# Nanobody variants against a DUF86 domain-containing protein

The target was a DUF86 domain-containing protein from Nitrososphaerota.

Target sequence: MVNKDVDILFALYDIYDRNRDSILWFLEEFSANSYEEYKQKYHGVSKDRSHFIRVCGFFELSGTLIKRRLIHSDIYFDVFNPNPFWQKAKPIVDGMRHTRPYIYENFELLNEIKLKWSRKRTKNKK

Starting nanobody, numbered sequentially rather than by an antibody scheme: QVQLVESGGGLVQPGGSLRLSCVASGFTFSSGWLIVMGWFRQAPGKEREGLSRIIVNGGGYTSYSDSVKGRFTISRDNAKNTVYLQMNSLKPEDTAVYYCARMARSLLNAASADYWGQGTQVTVSS

Folding the sequences together gives this model.
């Protein structure tokens, strides 16, 4: 059980690392705050749109694995943090959902689970 | 400048133990970036073989090749920026130059490493 989860963790890391250029672009260069701005700034089939899709796709996969209980949340969130990525993606995804209502639903779910997980790790101290 | 410096090699009898160390400089294990470190070895006339890898972040999750599983243990000390390889039950076929690596990709093969140490000789002989 734990060994299977660690194997999945390393497989996810391999995918993450293959997309490191896209991750850097997403954190350092991506600068759209709405779907309309995204379409205008990153028009057509482009390298930048590929970067966005790769990052969102990685976290969508992660969310699916967590939802299906194929990896424990503790092990996944010990290594990966979807929050800063979802903050940047959400305005674009909200706009995409006017025509594709379920796009990146598991990425959104992953972010929600992470927020709950983070609150539980804060000690219930007096 | 990234540097990896191995130590702890030497001559040991069959059945013996050694502990290898790898001190990293030019980056820190506590940097916030996902970092995977690995141990490899190369016997004369053979290709460099992956032995073990560790995600230094979080709980320090590890994996091992079948050839060393159960005998070798990878660990890290993030305060010392150091990765270790504890080698027990050593056999003559473990004789090789042992290398520390930082992984650009976490698959356990030589093509996945972007930085290498200079290596430390381990000789298992009567």
């Amino acid at each position: 059980m734990v060994n299977k989860d660690v194997d999945i963790l390393f497989a996810l890391y391999d995918i993450y690392d293959r997309n490191r250029d896209s991750i850097l672009w997403f954190l350092e260069e991506f600068s759209a705050n709405s779907y309309e701005e995204y379409k205008q700034k990153y028009h057509g089939v482009s390298k930048d749109r590929s970067h966005f899709i790769r990052v969102c796709g990685f976290f969508e996969l992660s969310g699916t694995l967590i939802k299906r209980r194929l990896i424990h949340s503790d092990i996944y969130f010990d290594v990966f943090n979807p929050n800063p990525f979802w903050q940047k993606a959400k305005p674009i995804v909200d706009g995409m959902r006017h025509t594709r209502p379920y796009i990146y639903e598991n990425f959104e779910l992953l972010n929600e689970i992470k927020l709950k997980w983070s609150r539980k790790r804060t000690k219930n101290k007096k | 400048q990234v540097q990896l410096v191995e130590s702890g090699g030497g001559l040991v009898q069959p059945g013996g133990s050694l502990r290898l160390s790898c001190v990293a400089s030019g980056f820190t294990f506590s940097s916030g970036w996902l970092i995977v470190m690995g141990w490899f070895r190369q016997a004369p006339g053979k290709e460099r073989e992956g032995l073990s890898r560790i995600i230094v972040n979080g709980g320090g999750y590890t994996s091992y090749s079948d050839s060393v599983k159960g005998r070798f243990t990878i660990s890290r000390d993030n305060a010392k920026n150091t990765v270790y390889l504890q080698m027990n039950s050593l056999k003559p076929e473990d004789t090789a130059v042992y290398y520390c690596a930082r992984m650009a990709r976490s698959l356990l093969n030589a093509a996945s490493a972007d930085y290498w140490g200079q290596g430390t000789q381990v000789t298992v002989s009567s």

All structures and effects on binding described here came from computational prediction, not laboratory measurement.

## Trial 1. Position 107

The change was L to R at position 107 in CDR3, where leucine grazed target D14. The variant performed about level with the starting design in silico, which remained the incumbent. Arginine found no stable partner, suggesting that this position contributed little.

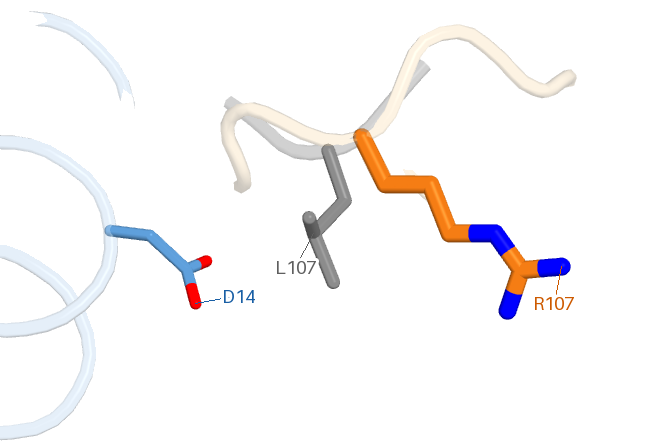
L to R at position 107 near target D14, with the old side chain gray, the new one orange and target residues blue. These views use one predicted model apiece and draw its polar contacts as dashes; some don't hold up in repeat predictions, and the text doesn't count them.

## Trial 2. Position 106

S to V at position 106 replaced a CDR3 serine that lay against target Y13 and hydrogen-bonded to target D14 and the F10 backbone. The calculation disfavored it. No reliable binding pose emerged, possibly because valine lacks the hydroxyl needed for those bonds.

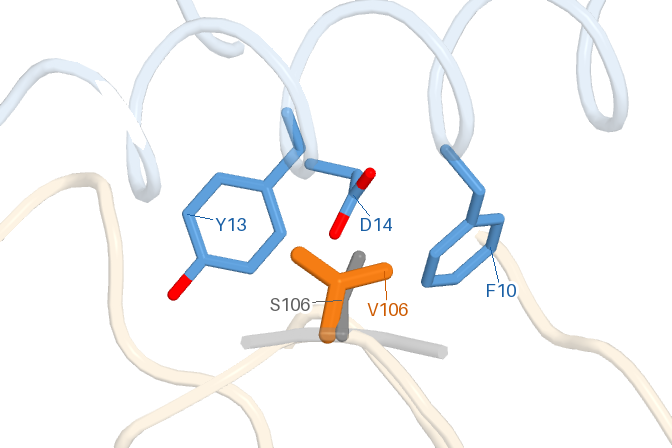
S to V at position 106, with target F10, Y13 and D14.

## Trial 3. Position 106

S to Q at position 106 exchanged the same serine, beside target F10, Y13 and D14, for a longer polar residue. This variant underperformed the incumbent in silico and could not be placed confidently. Glutamine can hydrogen-bond, but probably reached too far to reproduce serine's geometry.

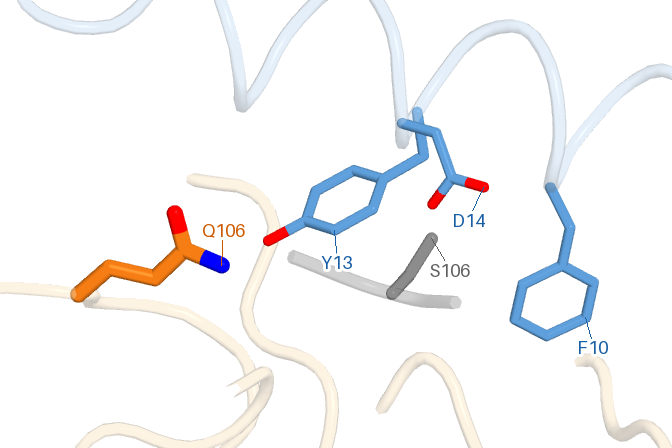
S to Q at position 106, overlaid on the incumbent's pose with target F10, Y13 and D14.

## Trial 4. Position 53

In CDR2, R to W at position 53 altered a residue resting on target F10. The variant was disfavored by the calculation. Its pose was uncertain, though a rigid indole may have fitted poorly where flexible arginine had lain.

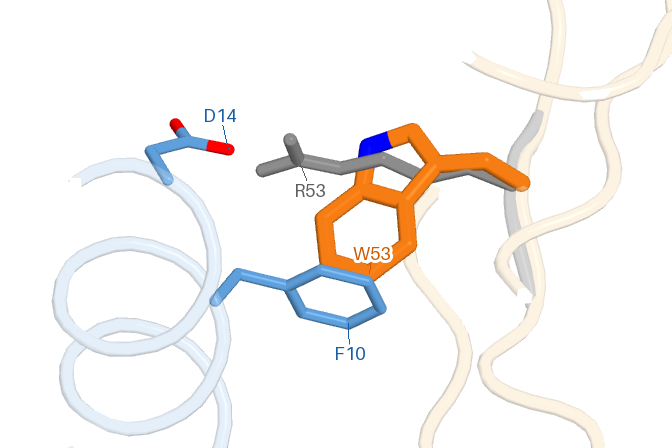
R to W at position 53, overlaid on the incumbent's pose with target F10 and D14.

## Trial 5. Positions 53, 55 and 61

This trial combined R to I at position 53, I to W at position 55 and Y to H at position 61. Binder R53 had touched target F10, and I55 target L9, F10 and V79. Binder Y61 had covered target V6, L9, I75, D78 and V79, hydrogen-bonding to D78.

The combination underperformed in silico and gave no dependable pose. CDR2 may have lost its fit to this largely nonpolar patch, but no single change could be blamed.

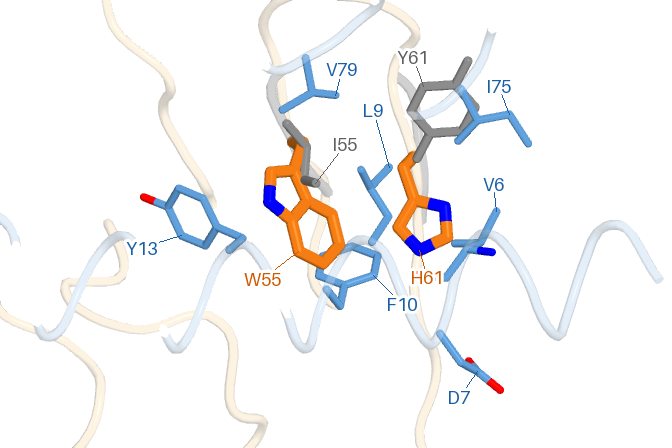
Y to H at position 61 and I to W at position 55, overlaid on the incumbent's pose with target V6, L9, F10, I75 and V79.

## Trial 6. Positions 34, 61 and 106

The changes were L to F at position 34, Y to I at position 61 and S to F at position 106. In CDR1, L34 had contacted target Y13, Y16, V79 and F80, with a backbone hydrogen bond to Y13. Binder Y61 and S106 had hydrogen-bonded to target D78 and D14, respectively.

The calculation disfavored the set, leaving its placement unresolved. Lost hydroxyls or added bulk could each have contributed.

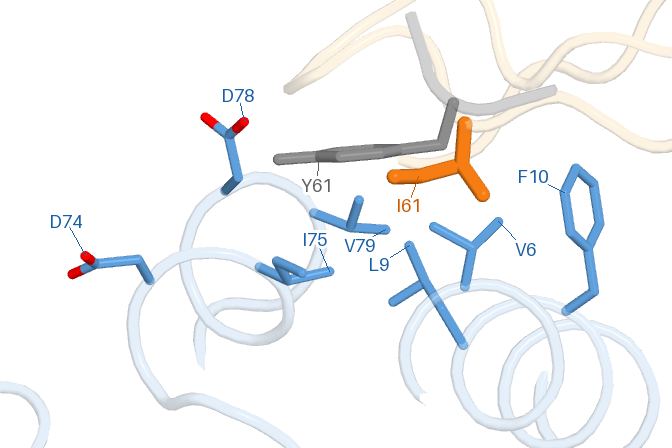
Y to I at position 61, overlaid on the incumbent's pose with target V6, L9, I75, D78 and V79.

## Trial 7. Position 105

R to N at position 105 removed a CDR3 charge in marginal contact with target D14 and D17. The computed result was essentially unchanged, and the incumbent stayed. Asparagine only brushed those residues and target Y13, consistent with a peripheral role.

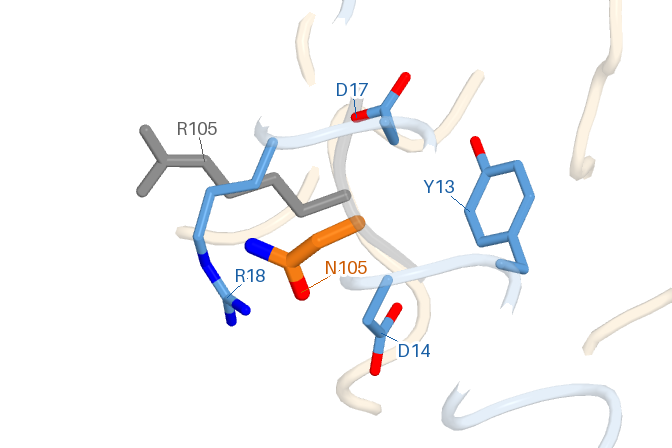
R to N at position 105, with target Y13, D14, D17 and R18.

## Trial 8. Position 104

A to R at position 104 lengthened a CDR3 residue that scarcely reached target D17. The variant outperformed the incumbent in silico by a wide margin and replaced it. Arginine touched target Y13 and D17 only lightly, and binder framework residue S63 lost contact with target F10. These contacts did not explain the gain, although attraction to acidic D17 was plausible.

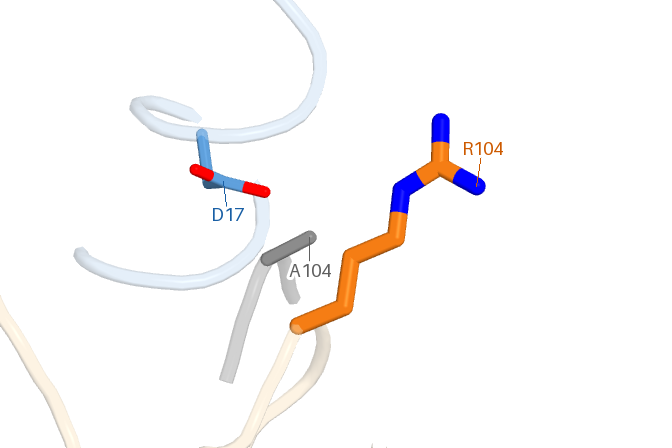
A to R at position 104, with target D17.

## Trial 9. Position 58

G to E at position 58 added an acidic side chain where a CDR2 glycine skirted target D78. The calculation disfavored it. Glutamate formed a salt bridge with target R121 but pressed against the like-charged D78. Binder R53 lost a salt bridge to target D7, while binder G59 and S106 lost backbone hydrogen bonds to target D78 and D14, respectively. A side chain here may have displaced the loop, with repulsion adding to the cost.

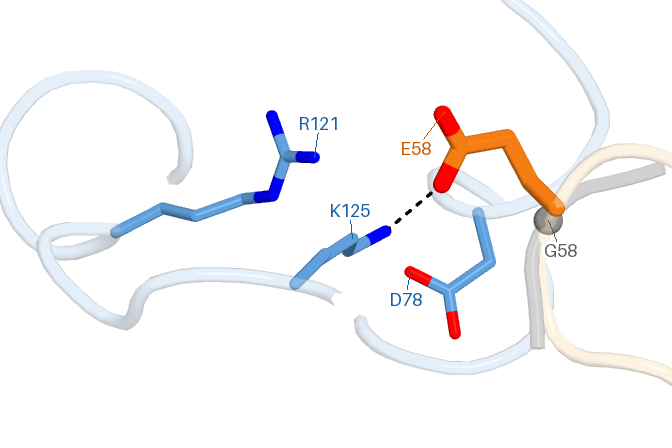
G to E at position 58, with target D78, R121 and K125.

## Trial 10. Position 104

R to L at position 104 substituted a nonpolar residue for the arginine bordering target Y13 and D17. In silico, the variant underperformed heavily, with no trustworthy pose. Since alanine and leucine both trailed arginine, charge or reach seemed more important than bulk alone.

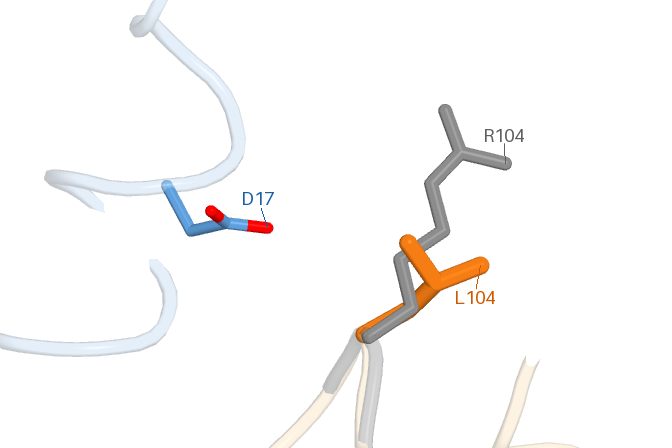
R to L at position 104, with target D17.

## Trial 11. Positions 35, 55 and 61

I to F at position 35 accompanied I to V at position 55 and Y to T at position 61. Binder I35 had grazed target Y13, I55 had rested on target L9 and F10, and Y61 had spanned the patch around target I75 and D78.

The calculation strongly disfavored this variant and could not position it reliably. The shorter CDR2 residues may have left nonpolar surface uncovered, although the added phenylalanine could also have interfered.

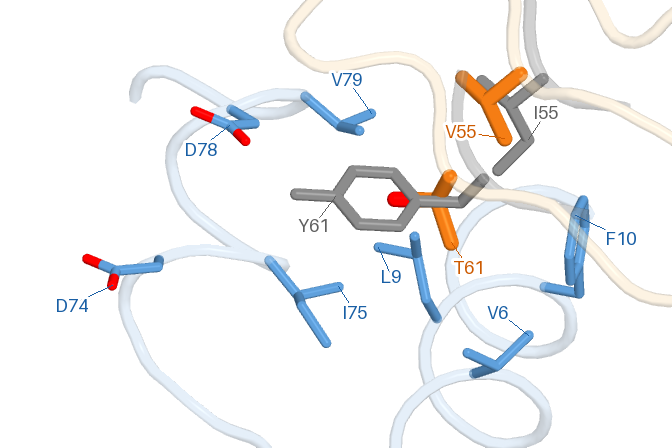
Y to T at position 61 and I to V at position 55, with target L9, F10, I75, D78 and V79.

## Trial 12. Position 33

W to M at position 33 replaced a CDR1 ring lying against target R20 and L24. Strongly favored by the calculation, the variant became the incumbent, retaining R104. Methionine settled against target Y16, I23 and L24, and binder L34 gained a backbone hydrogen bond to target Y16, although binder R53 lost its salt bridge to target D7. The flexible side chain perhaps let CDR1 seat more closely while leucine occupied position 34.

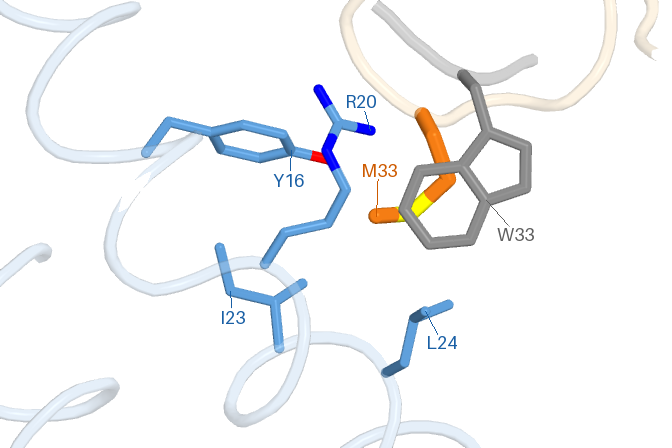
W to M at position 33, with target Y16, R20, I23 and L24.

## Trial 13. Position 34

The change was L to P at position 34, where leucine contacted target Y13, Y16, V79 and F80 and made backbone hydrogen bonds to target Y16 and R20. The variant underperformed in silico. Proline kept the packing, and binder I55 gained contact with target V79, but both hydrogen bonds disappeared. Proline's constrained backbone and missing amide hydrogen were plausible causes in this setting.

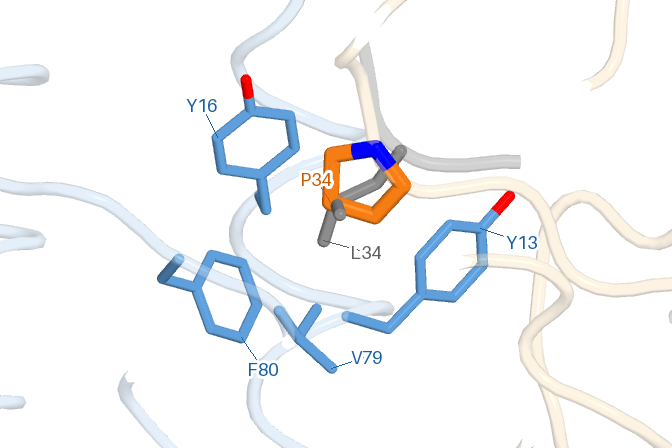
L to P at position 34, with target Y13, Y16, V79 and F80.

## Trial 14. Positions 33, 34 and 57

This trial joined M to W at position 33, L to P at position 34 and N to Q at position 57. Binder M33 had touched target Y16, I23 and L24, while L34 had the packing and backbone bonds just described. In CDR2, N57 had hardly reached target V79.

The calculation favored the combination, which became the incumbent. Tryptophan lay against target Y16, R20, I23 and L24 and hydrogen-bonded to D17, while proline preserved leucine's packing without its backbone bonds. Binder Q57 and I55 both engaged target V79. Target Y13 gained packing from binder S106 and a backbone hydrogen bond with binder R104, whereas binder G59 lost its bond to target D78.

Tryptophan and proline had each fared worse separately, so they may have suited one another. Glutamine was never tested alone, however, and could also have accounted for the gain.

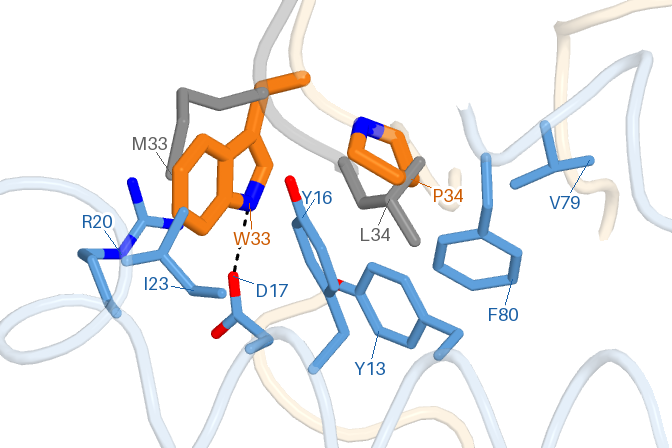
L to P at position 34 and M to W at position 33, with target Y13, Y16, D17, R20, I23, V79 and F80.

## Trial 15. Position 58

G to Y at position 58 introduced a large ring where glycine had skimmed target D78. The result underperformed markedly in silico. Tyrosine leaned on D78, but binder P34 lost target F80, and binder I55 and Q57 lost target V79. With acidic and neutral replacements both disfavored, the loop appeared to need glycine's small size or backbone freedom.

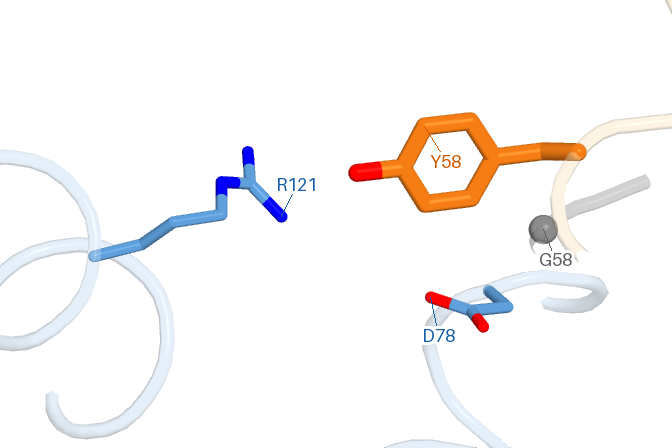
G to Y at position 58, with target D78 and R121.

## Trial 16. Position 106

S to G at position 106 trimmed a residue that touched target F10 and Y13 and made side-chain and backbone hydrogen bonds to D14. The calculation disfavored it. Glycine retained only faint contacts, and binder R104 lost its backbone bond to target Y13. Smallness alone thus seemed insufficient without the hydroxyl.

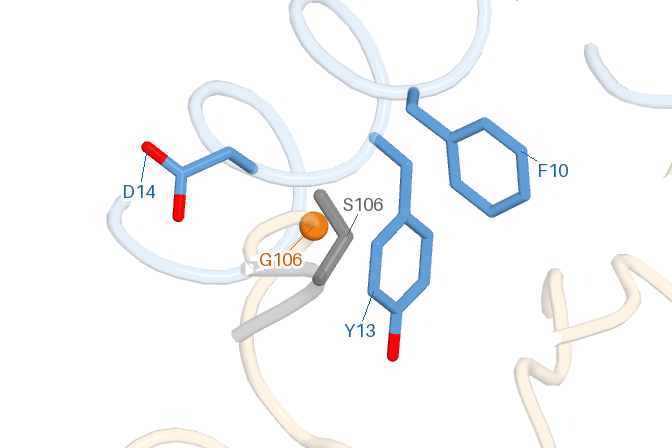
S to G at position 106, with target F10, Y13 and D14.

## The best design and the target's preferences

The trial 14 variant ranked highest and far outperformed the start in silico. It differed by L to P at position 34, N to Q at position 57 and A to R at position 104.

Final sequence: QVQLVESGGGLVQPGGSLRLSCVASGFTFSSGWPIVMGWFRQAPGKEREGLSRIIVQGGGYTSYSDSVKGRFTISRDNAKNTVYLQMNSLKPEDTAVYYCARMRRSLLNAASADYWGQGTQVTVSS

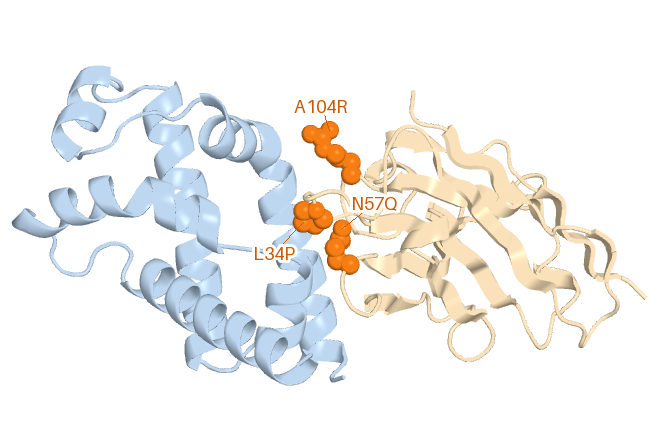
The final complex, with the target pale blue, the binder pale orange and side chains differing from the start as orange spheres.

The confidently predicted interface set all three CDRs against a mostly helical surface. In CDR1, the predictions favored nonpolar residues at positions 33 and 34 against target Y13, Y16, I23, L24, V79 and F80. Methionine was preferred beside leucine, but W33 with P34 ranked highest when accompanied by Q57. In CDR2, they favored keeping the long R53 side chain on target F10, nonpolar I55 on target L9, F10 and V79, and aromatic Y61 with its hydrogen bond to target D78, although positions 55 and 61 were changed only in combinations.

In CDR3, the predictions favored a small hydroxyl-bearing residue at position 106 for target D14 and a long cationic one at position 104. In the final model, binder R104 formed a salt bridge with target D17 despite lying near target R20. Binder positions 105 and 107 tolerated the changes tried. The predictions argued against glutamate or tyrosine at position 58, tryptophan at 53, leucine at 104 and every tested replacement of S106.